The target was beta-soluble NSF attachment protein from Sauria, or possibly one domain of it.

Target sequence: SANKCLLKVAGYAAQLEQYQKAVEIFEQVGTSTMDNPLLKHSAKDYFFKAALCHFLVDELNAKLALEKYEEMFPAFTDSRECKLLKKLLEAHEEQNCEAYTEAVKEFDSISRLDQWLTTMLLRIKKSIQGESEGDLK

Starting binder sequence: QLKEELQHLIDKRIIQILIEIVRILKRILRRLKRAGNPSGGEIFIIIILKIIIEILKIIARIIARRVARYERRQWQRRKRERRRRENQ

Folding the sequences together gives this model.
Amino acid sequence: SANKCLLKVAGYAAQLEQYQKAVEIFEQVGTSTMDNPLLKHSAKDYFFKAALCHFLVDELNAKLALEKYEEMFPAFTDSRECKLLKKLLEAHEEQNCEAYTEAVKEFDSISRLDQWLTTMLLRIKKSIQGESEGDLK
Amino acid sequence: QLKEELQHLIDKRIIQILIEIVRILKRILRRLKRAGNPSGGEIFIIIILKIIIEILKIIARIIARRVARYERRQWQRRKRERRRRENQ
């Protein structure tokens, strides 16, 4: 359907580092699905992906987006994805690469990360490393 | 209603501006920390920049909550109108 095509465009946009375009699409699809009982489980994934794209634009942008998503979709607050985002934001603010990696490993141990998520999470981790330590992983 | 829509647009613009200012101040702060052992004056500037950054982040959060509440109200209104039409 149209949402399936939109999600592919958003995924490719993020891979090409066109994060604002990806955010617009993921938020559009997330909003359209969040009150549908059959599709609301997918809405959390779309807001999660949108938040990661915001994160790649700016850390504060991600914090503000997360609060918006929790306001619009209260069930998102209890999701594992939202809890991971909060841990990642805290680790990023403290420039704590170890805490960041541990949070990602914890999430991956329960729900295997696909390649797209791995790519985005690694890009965010590199922003910590580039700001504080230079080129070390 | 028009007044609320204008305020909503203004709030979104203010948030974008605050995010950019915070980004710039963080960059300045990082440069001051990298400059080596800071003098007493540089330490004072670092402390003030940290305080300003935190204040701006608080203001951005307050405005962002106002934006989110407005958007939620608009979404809920459209949802109620949809349900009413479906039940008639």
């Amino acid at each position: 359907s149209a949402n399936k095509c939109l999600l592919k465009v958003a995924g490719y946009a993020a891979q090409l580092e066109q994060y604002q375009k990806a955010v617009e699409i993921f938020e559009q699809v997330g909003t359209s699905t969040m009150d549908n009982p059959l599709l609301k489980h997918s809405a959390k994934d779309y807001f999660f992906k949108a938040a990661l794209c915001h994160f790649l634009v700016d850390e504060l942008n991600a914090k503000l987006a997360l609060e918006k998503y929790e306001e619009m979709f209260p069930a998102f607050t209890d999701s594992r994805e939202c809890k991971l985002l909060k841990k990642l934001l805290e680790a990023h603010e403290e420039q704590n690469c170890e805490a960041y990696t541990e949070a990602v490993k914890e999430f991956d141990s329960i729900s295997r990360l696909d390649q797209w998520l791995t790519t985005m999470l690694l890009r965010i981790k590199k922003s910590i490393q580039g700001e504080s330590e230079g080129d070390l992983k | 209603q028009l007044k609320e829509e204008l305020q909503h647009l203004i709030d979104k613009r203010i948030i974008q501006i605050l995010i950019e200012i915070v980004r710039i101040l963080k960059r300045i702060l990082r440069r001051l920390k990298r400059a080596g052992n800071p003098s007493g004056g540089e330490i004072f500037i670092i402390i003030i920049l940290k305080i300003i950054i935190e204040i701006l982040k608080i203001i951005a959060r307050i405005i962002a909550r106002r934006v989110a509440r407005y958007e939620r109200r608009q979404w809920q209104r459209r949802k109620r109108e949809r349900r009413r039409r479906e039940n008639q």

All structures and outcomes here were computed, and none has been tested experimentally.

## Candidate 1

The binder was modified by mutating lysine 57 to glutamate, arginine 65 to glycine and glutamate 71 to threonine, and its predicted affinity fell sharply. No reliable placement on the target emerged. Lys57 had rested against the target's Leu60 and formed a salt bridge with its Glu93, so reversing the charge may have turned attraction into repulsion. Glycine could also have loosened the binder's second helix. The starting design remained the running best.

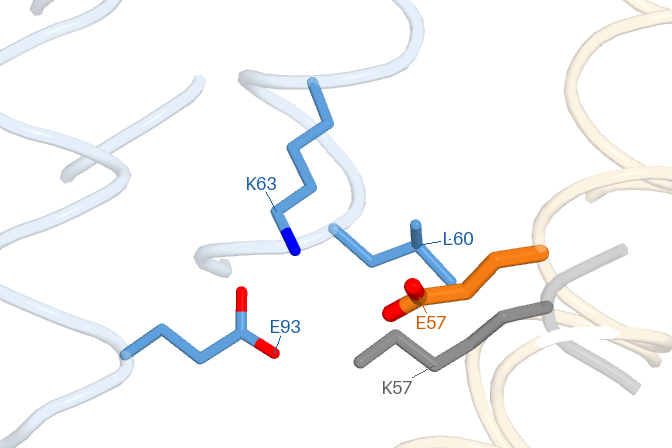
Lysine 57 to glutamate beside the target's Leu60, Lys63 and Glu93, with the old side chain gray, the new one orange and target residues blue. Only one of the repeated predictions is pictured each time, with dashes for its possible hydrogen bonds; the description keeps to bonds found in a majority of the models.

## Candidate 2

Isoleucine 19 to aspartate, lysine 26 to leucine and tryptophan 75 to tyrosine: a large predicted impairment. The binder found no convincing position. Ile19 had nestled among the target's Asp58, Leu60, Asn61 and Leu64, a partly greasy, partly acidic spot that seems ill suited to aspartate. The mutations also removed Lys26's salt bridge to the target's Glu59 and shrank the ring that had covered the target's Met34 and Asp35.

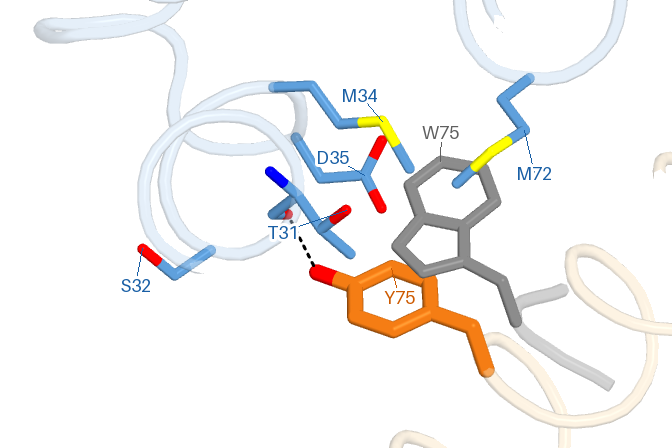
Tryptophan 75 to tyrosine near the target's Met34 and Asp35.

## Candidate 3

Following mutation of isoleucine 19 to valine, alanine 68 to glycine and glutamate 71 to methionine, the target was predicted to be bound far better than by the running best. Met71 lay against the target's Lys68 and Met72, which glutamate had only grazed, suggesting that a flexible nonpolar chain suited that surface. Val19 kept isoleucine's partners except Leu64, while Gly68 made only light contact.

Elsewhere, the binder's Val67 reached the target's Lys68, and Trp75 and Arg82 gained hydrogen bonds to the target backbone at Met34 and Asp35, although Lys26 lost its salt bridge. No mutation could be credited alone, and all three were carried into the new running best.

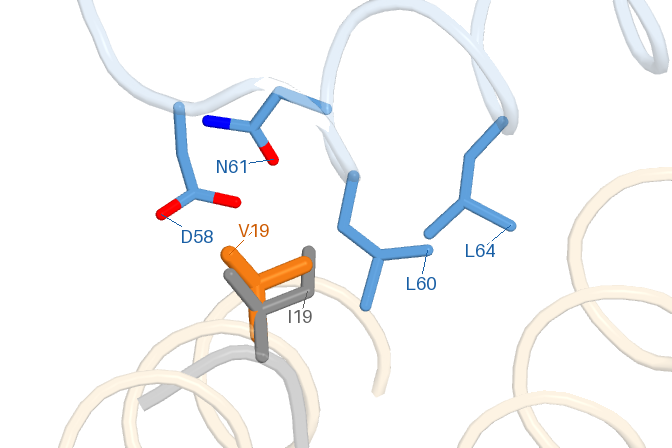
Isoleucine 19 to valine among the target's Asp58, Leu60, Asn61 and Leu64.

## Candidate 4

Taken together, valine 19 to alanine, alanine 60 to valine and arginine 65 to glutamine appeared to strongly disfavor predicted binding. The modelled arrangement was too uncertain to read. Alanine may have underfilled the site by the target's Leu60, while valine may have crowded its Leu64, which the binder's Ala60 had touched. Glutamine also lacked the charge for Arg65's salt bridge with the target's Glu67.

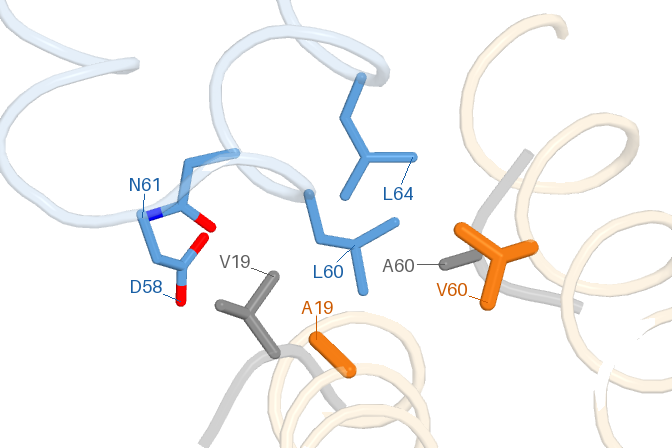
Valine 19 to alanine and alanine 60 to valine near the target's Asp58, Leu60, Asn61 and Leu64.

## Candidate 5

With arginine 34 mutated to asparagine, valine 67 to phenylalanine, tryptophan 75 to alanine and arginine 78 to glutamate, the binder was expected to bind worse. Ala75 only brushed the target's Met34 and Asp35, and Glu78 gave up arginine's salt bridge to Asp35, consistent with that patch preferring a broad ring and a positive charge. Asn34 lost a hydrogen bond to the backbone of the target's Gly134. Phe67 simply kept valine's contact with the target's Lys68.

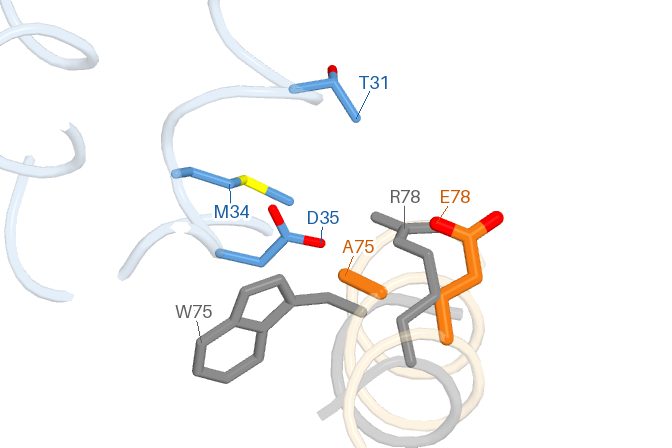
Tryptophan 75 to alanine and arginine 78 to glutamate beside the target's Thr31, Met34 and Asp35.

## Candidate 6

The mutations were alanine 64 to tyrosine, arginine 69 to tyrosine and methionine 71 to isoleucine, and predicted affinity dropped steeply. No trustworthy complex resulted. The binder's Ala64 had sat directly against the target's Leu64, probably leaving little room for a ring. Branched isoleucine may also have fitted the target's Lys68 and Met72 less readily than methionine. Arg69 had had little contact to lose.

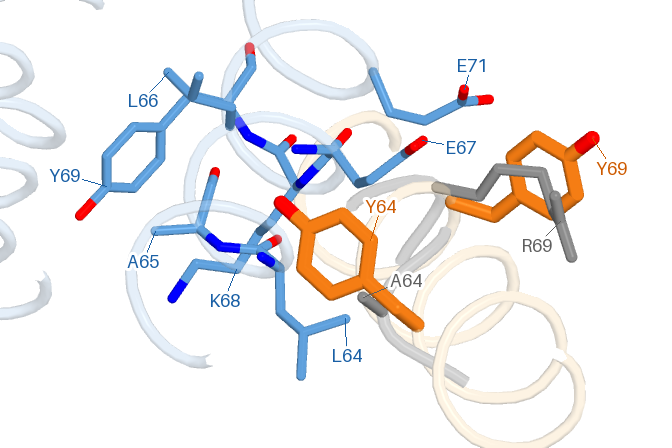
Alanine 64 to tyrosine and arginine 69 to tyrosine, laid onto the earlier pose near the target's Leu64, Glu67, Lys68 and Glu71.

## Candidate 7

Alanine 60 to glutamine, arginine 69 to isoleucine and arginine 78 to histidine: a probable heavy loss of computed binding. Again the binder's placement was unresolved. Like valine earlier, glutamine added bulk where Ala60 had met the target's Leu64, hinting at a tight space. Histidine, shorter and mostly neutral, was unlikely to replace Arg78's salt bridge to the target's Asp35.

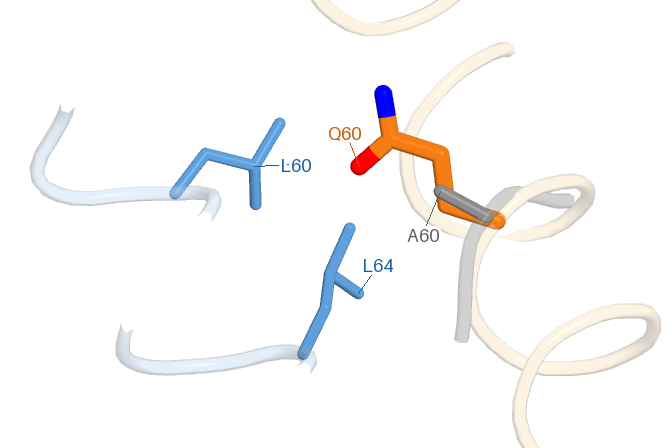
Alanine 60 to glutamine, laid onto the earlier pose beside the target's Leu60 and Leu64.

## Candidate 8

After mutation of arginines 30 and 34 to glutamate, arginine 69 to tyrosine and methionine 71 to glutamine, predicted binding was weaker than for the running best. Polar Gln71 kept the target's Met72 but let go of its Lys68. The backbone hydrogen bonds made by the binder's Arg34, Trp75 and Arg82 disappeared, and neither new glutamate found a steady partner. Tyr69 did settle against the target's Glu71, so the complex could accommodate that ring.

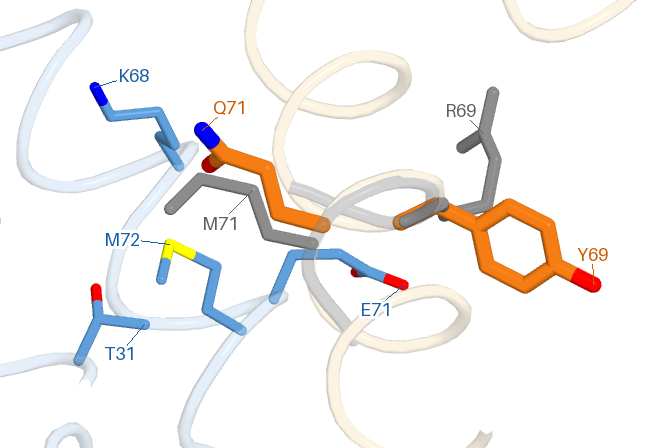
Methionine 71 to glutamine and arginine 69 to tyrosine near the target's Lys68, Glu71 and Met72.

## Candidate 9

As a set, valine 19 to tryptophan, alanine 64 to tryptophan and arginine 82 to tyrosine weighed heavily against predicted binding. No dependable binding geometry was found. The largest side chain had replaced two small ones facing the target's Leu60 and Leu64, which could have pushed the helices away. Arg82's hydrogen bond to the backbone of the target's Asp35 was also at risk.

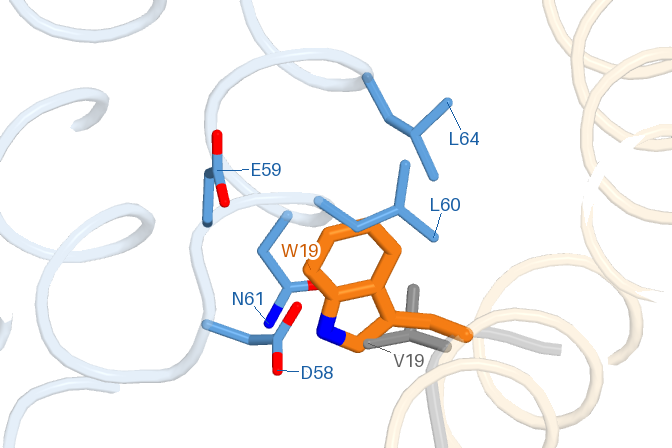
Valine 19 to tryptophan, laid onto the earlier pose beside the target's Asp58, Leu60, Asn61 and Leu64.

## Candidate 10

With histidine 8 mutated to tyrosine, lysine 12 to glutamine, isoleucine 28 to arginine and arginine 61 to methionine, the binder was predicted to bind better. Met61 traded a salt bridge with the target's Glu67 for close contact with both Leu64 and Glu67, and the binder's Lys57 regained its salt bridge to Glu93. Added nonpolar contact was a plausible explanation, though it was not isolated. Tyr8 and Arg28 had no lasting target contact, and Gln12 only skimmed the target's Lys68. All four mutations entered the running best.

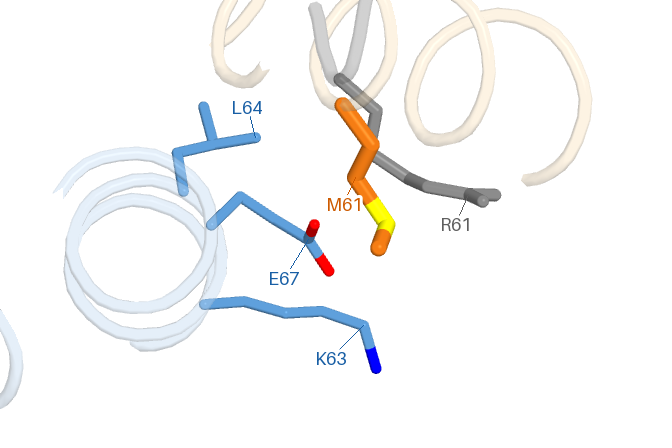
Arginine 61 to methionine beside the target's Lys63, Leu64 and Glu67.

## Candidate 11

This candidate changed alanine 64 to leucine, arginine 65 to alanine, valine 67 to tryptophan and arginine 72 to tyrosine, and its computed affinity fell a long way. The binder moved to a different pose, with Leu64 against the target's Val9, Tyr12 and Ala13 and Trp67 against its Lys8 and Val9. Arg65's salt bridge to the target's Glu67 and Arg72's contact with its Met72 were gone. The larger nonpolar side chains may have fitted the original site poorly.

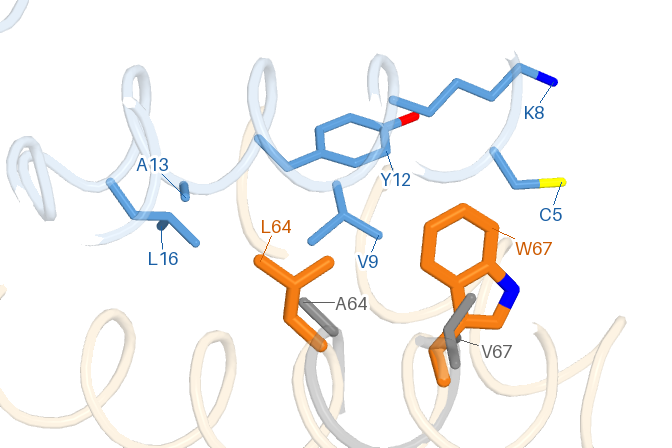
Alanine 64 to leucine and valine 67 to tryptophan, with the old binder laid onto the new pose near the target's Lys8, Val9, Tyr12 and Ala13.

## Candidate 12

Valine 19 to lysine, arginine 23 to leucine and lysine 26 to phenylalanine: a likely setback for predicted binding. Lys19 lay along the target's Leu60 and Leu64 and hydrogen-bonded to its Asn61, but Leu23 and Phe26 made no persistent contact. Arg23's salt bridge to the target's Asp58 was lost, suggesting that this acidic edge preferred positive partners to greasy ones.

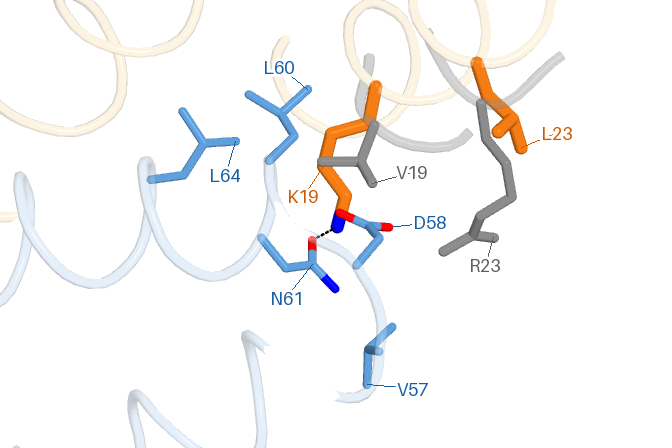
Valine 19 to lysine and arginine 23 to leucine near the target's Asp58, Leu60, Asn61 and Leu64.

## Candidate 13

Following mutation of arginine 23 to asparagine, arginine 72 to methionine and arginine 82 to tryptophan, the target was expected to be bound far worse than by the running best. The complex had no well-defined arrangement. The arginines had engaged the target's Asp58, Met72 and Asp35, respectively. Removing positive charge opposite both aspartates may have mattered, but the individual costs could not be separated.

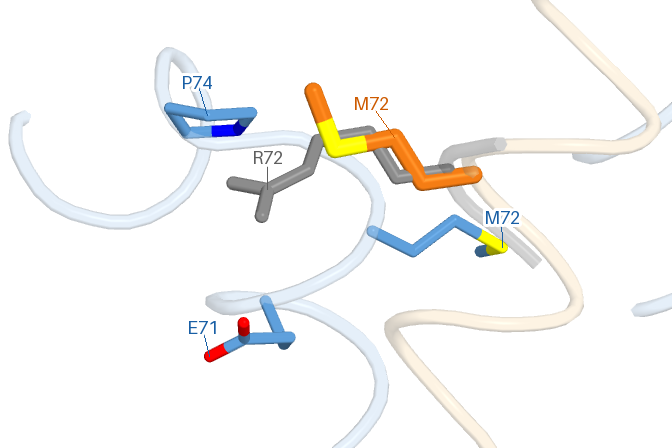
Arginine 72 to methionine beside the target's Glu71, Met72 and Pro74.

## Candidate 14

Together, glutamine 1 to asparagine, glutamine 16 to alanine and methionine 61 to valine appeared to favor predicted binding. Val61 stayed against the target's Glu67 but no longer reached its Leu64, and binder positions 1 and 16 had no steady contact before or after. The contacts did not explain the gain. This became the running best, with all three mutations retained.

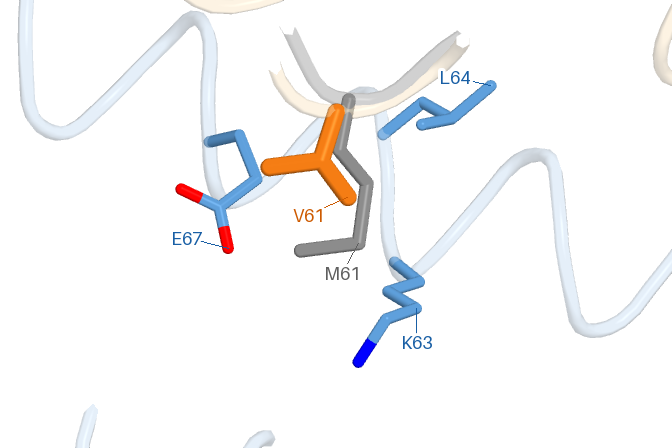
Methionine 61 to valine beside the target's Lys63, Leu64 and Glu67.

## Candidate 15

With valine 61 mutated to glutamine, glycine 68 to alanine and methionine 71 to glutamine, the binder plausibly bound much worse, according to the prediction. Yet Gln61 touched the target's Leu64 and hydrogen-bonded to its Glu67, Ala68 pressed against its Lys68 and Glu71, and Gln71 kept its Met72. The binder's Arg30 even gained a salt bridge to Glu131. Meanwhile, Arg65 lost the target's Glu71 and Val67 lost its Lys68. The added methyl at position 68 may have shifted the helix, but the contacts hardly accounted for so large a drop.

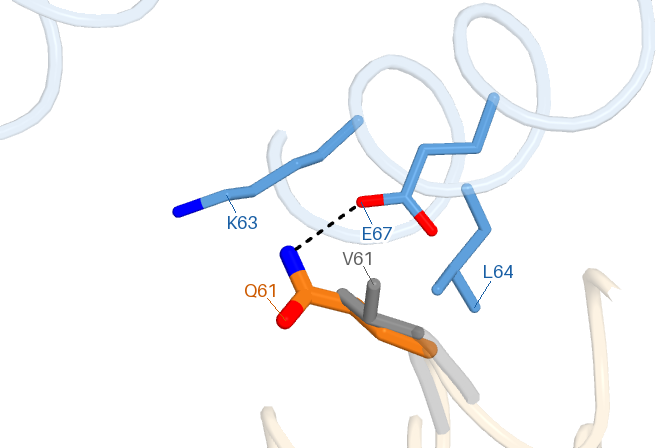
Valine 61 to glutamine beside the target's Lys63, Leu64 and Glu67.

## Candidate 16

The binder was altered from glutamine 12 to glycine, arginine 34 to asparagine, valine 61 to leucine and arginine 82 to leucine, and its predicted affinity declined. Leu61 touched more of the target than valine had, spanning Lys63, Leu64 and Glu67. The arginines' faint contacts, near the target's C-terminus and Asp35, vanished. Lost positive charge or a first helix loosened by glycine might have contributed.

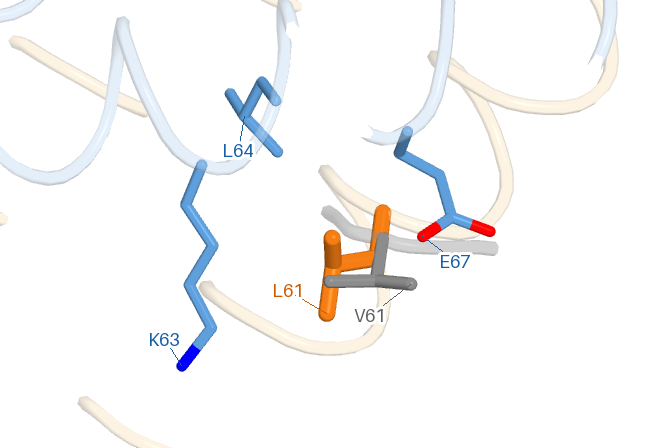
Valine 61 to leucine beside the target's Lys63, Leu64 and Glu67.

## Candidate 17

Valine 22 to methionine, arginine 23 to lysine and arginine 82 to asparagine: a probable weakening of modelled binding. Met22 kept valine's contact with the target's Leu60, and position 82 still only grazed its Asp35. Lys23 touched the target's Asp58 without forming a salt bridge, suggesting that arginine's reach and shape mattered as well as its charge.

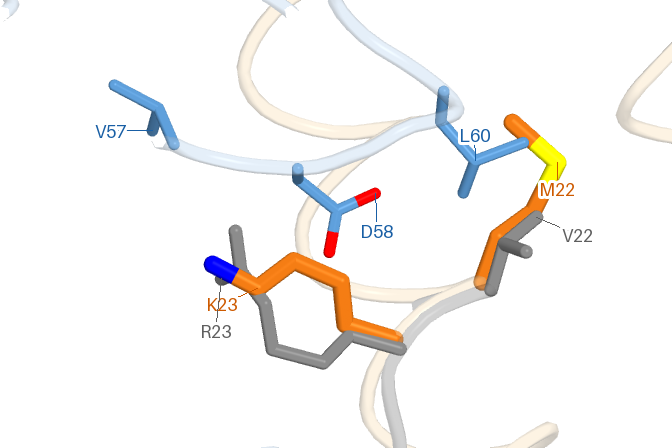
Arginine 23 to lysine and valine 22 to methionine near the target's Val57, Asp58 and Leu60.

## What this target wants

The best design overall was candidate 14, which combined its own mutations with those of candidates 3 and 10. It had a confidently modelled interface and was predicted to bind far better than the start.

Final binder sequence: NLKEELQYLIDQRIIAILVEIVRILKRRLRRLKRAGNPSGGEIFIIIILKIIIEILKIIAVIIARRVGRYMRRQWQRRKRERRRRENQ

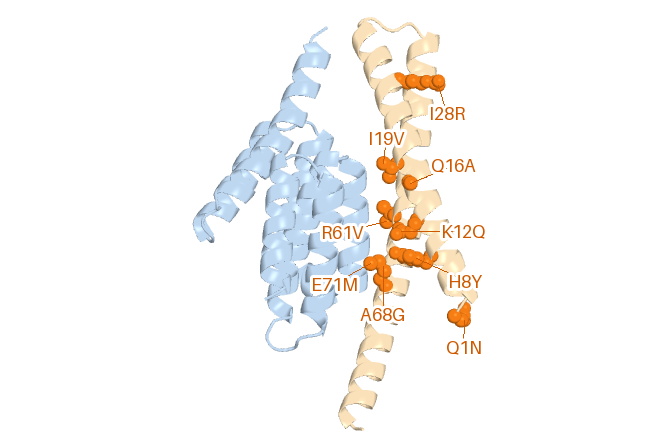
The final complex, with the target pale blue, the binder pale orange and side chains that differ from the start as orange spheres.

Because mutations always came in groups, preferences at single positions remained inferences. The predictions favored compact nonpolar side chains at the center: the binder's Val19 and Val22 on the target's Leu60, Ala60 and Ala64 on its Leu64, and Val61 beside its Glu67. Further along, they favored Gly68, with Val67 on the target's Lys68, Met71 and Arg72 on its Met72, and Trp75 over its Met34 and Asp35.

Around that core, they favored positive partners for the target's acids: Arg23 for Asp58, Lys26 for Glu59, Lys57 for Glu93 and Arg65 for Glu67, with Arg78 and Arg82 retained near Asp35.

The predictions disfavored designs that enlarged binder positions 60 or 64, moved position 19 far from valine or isoleucine, or replaced Arg23, Met71 or Trp75. Extra contacts alone did not ensure better predicted binding.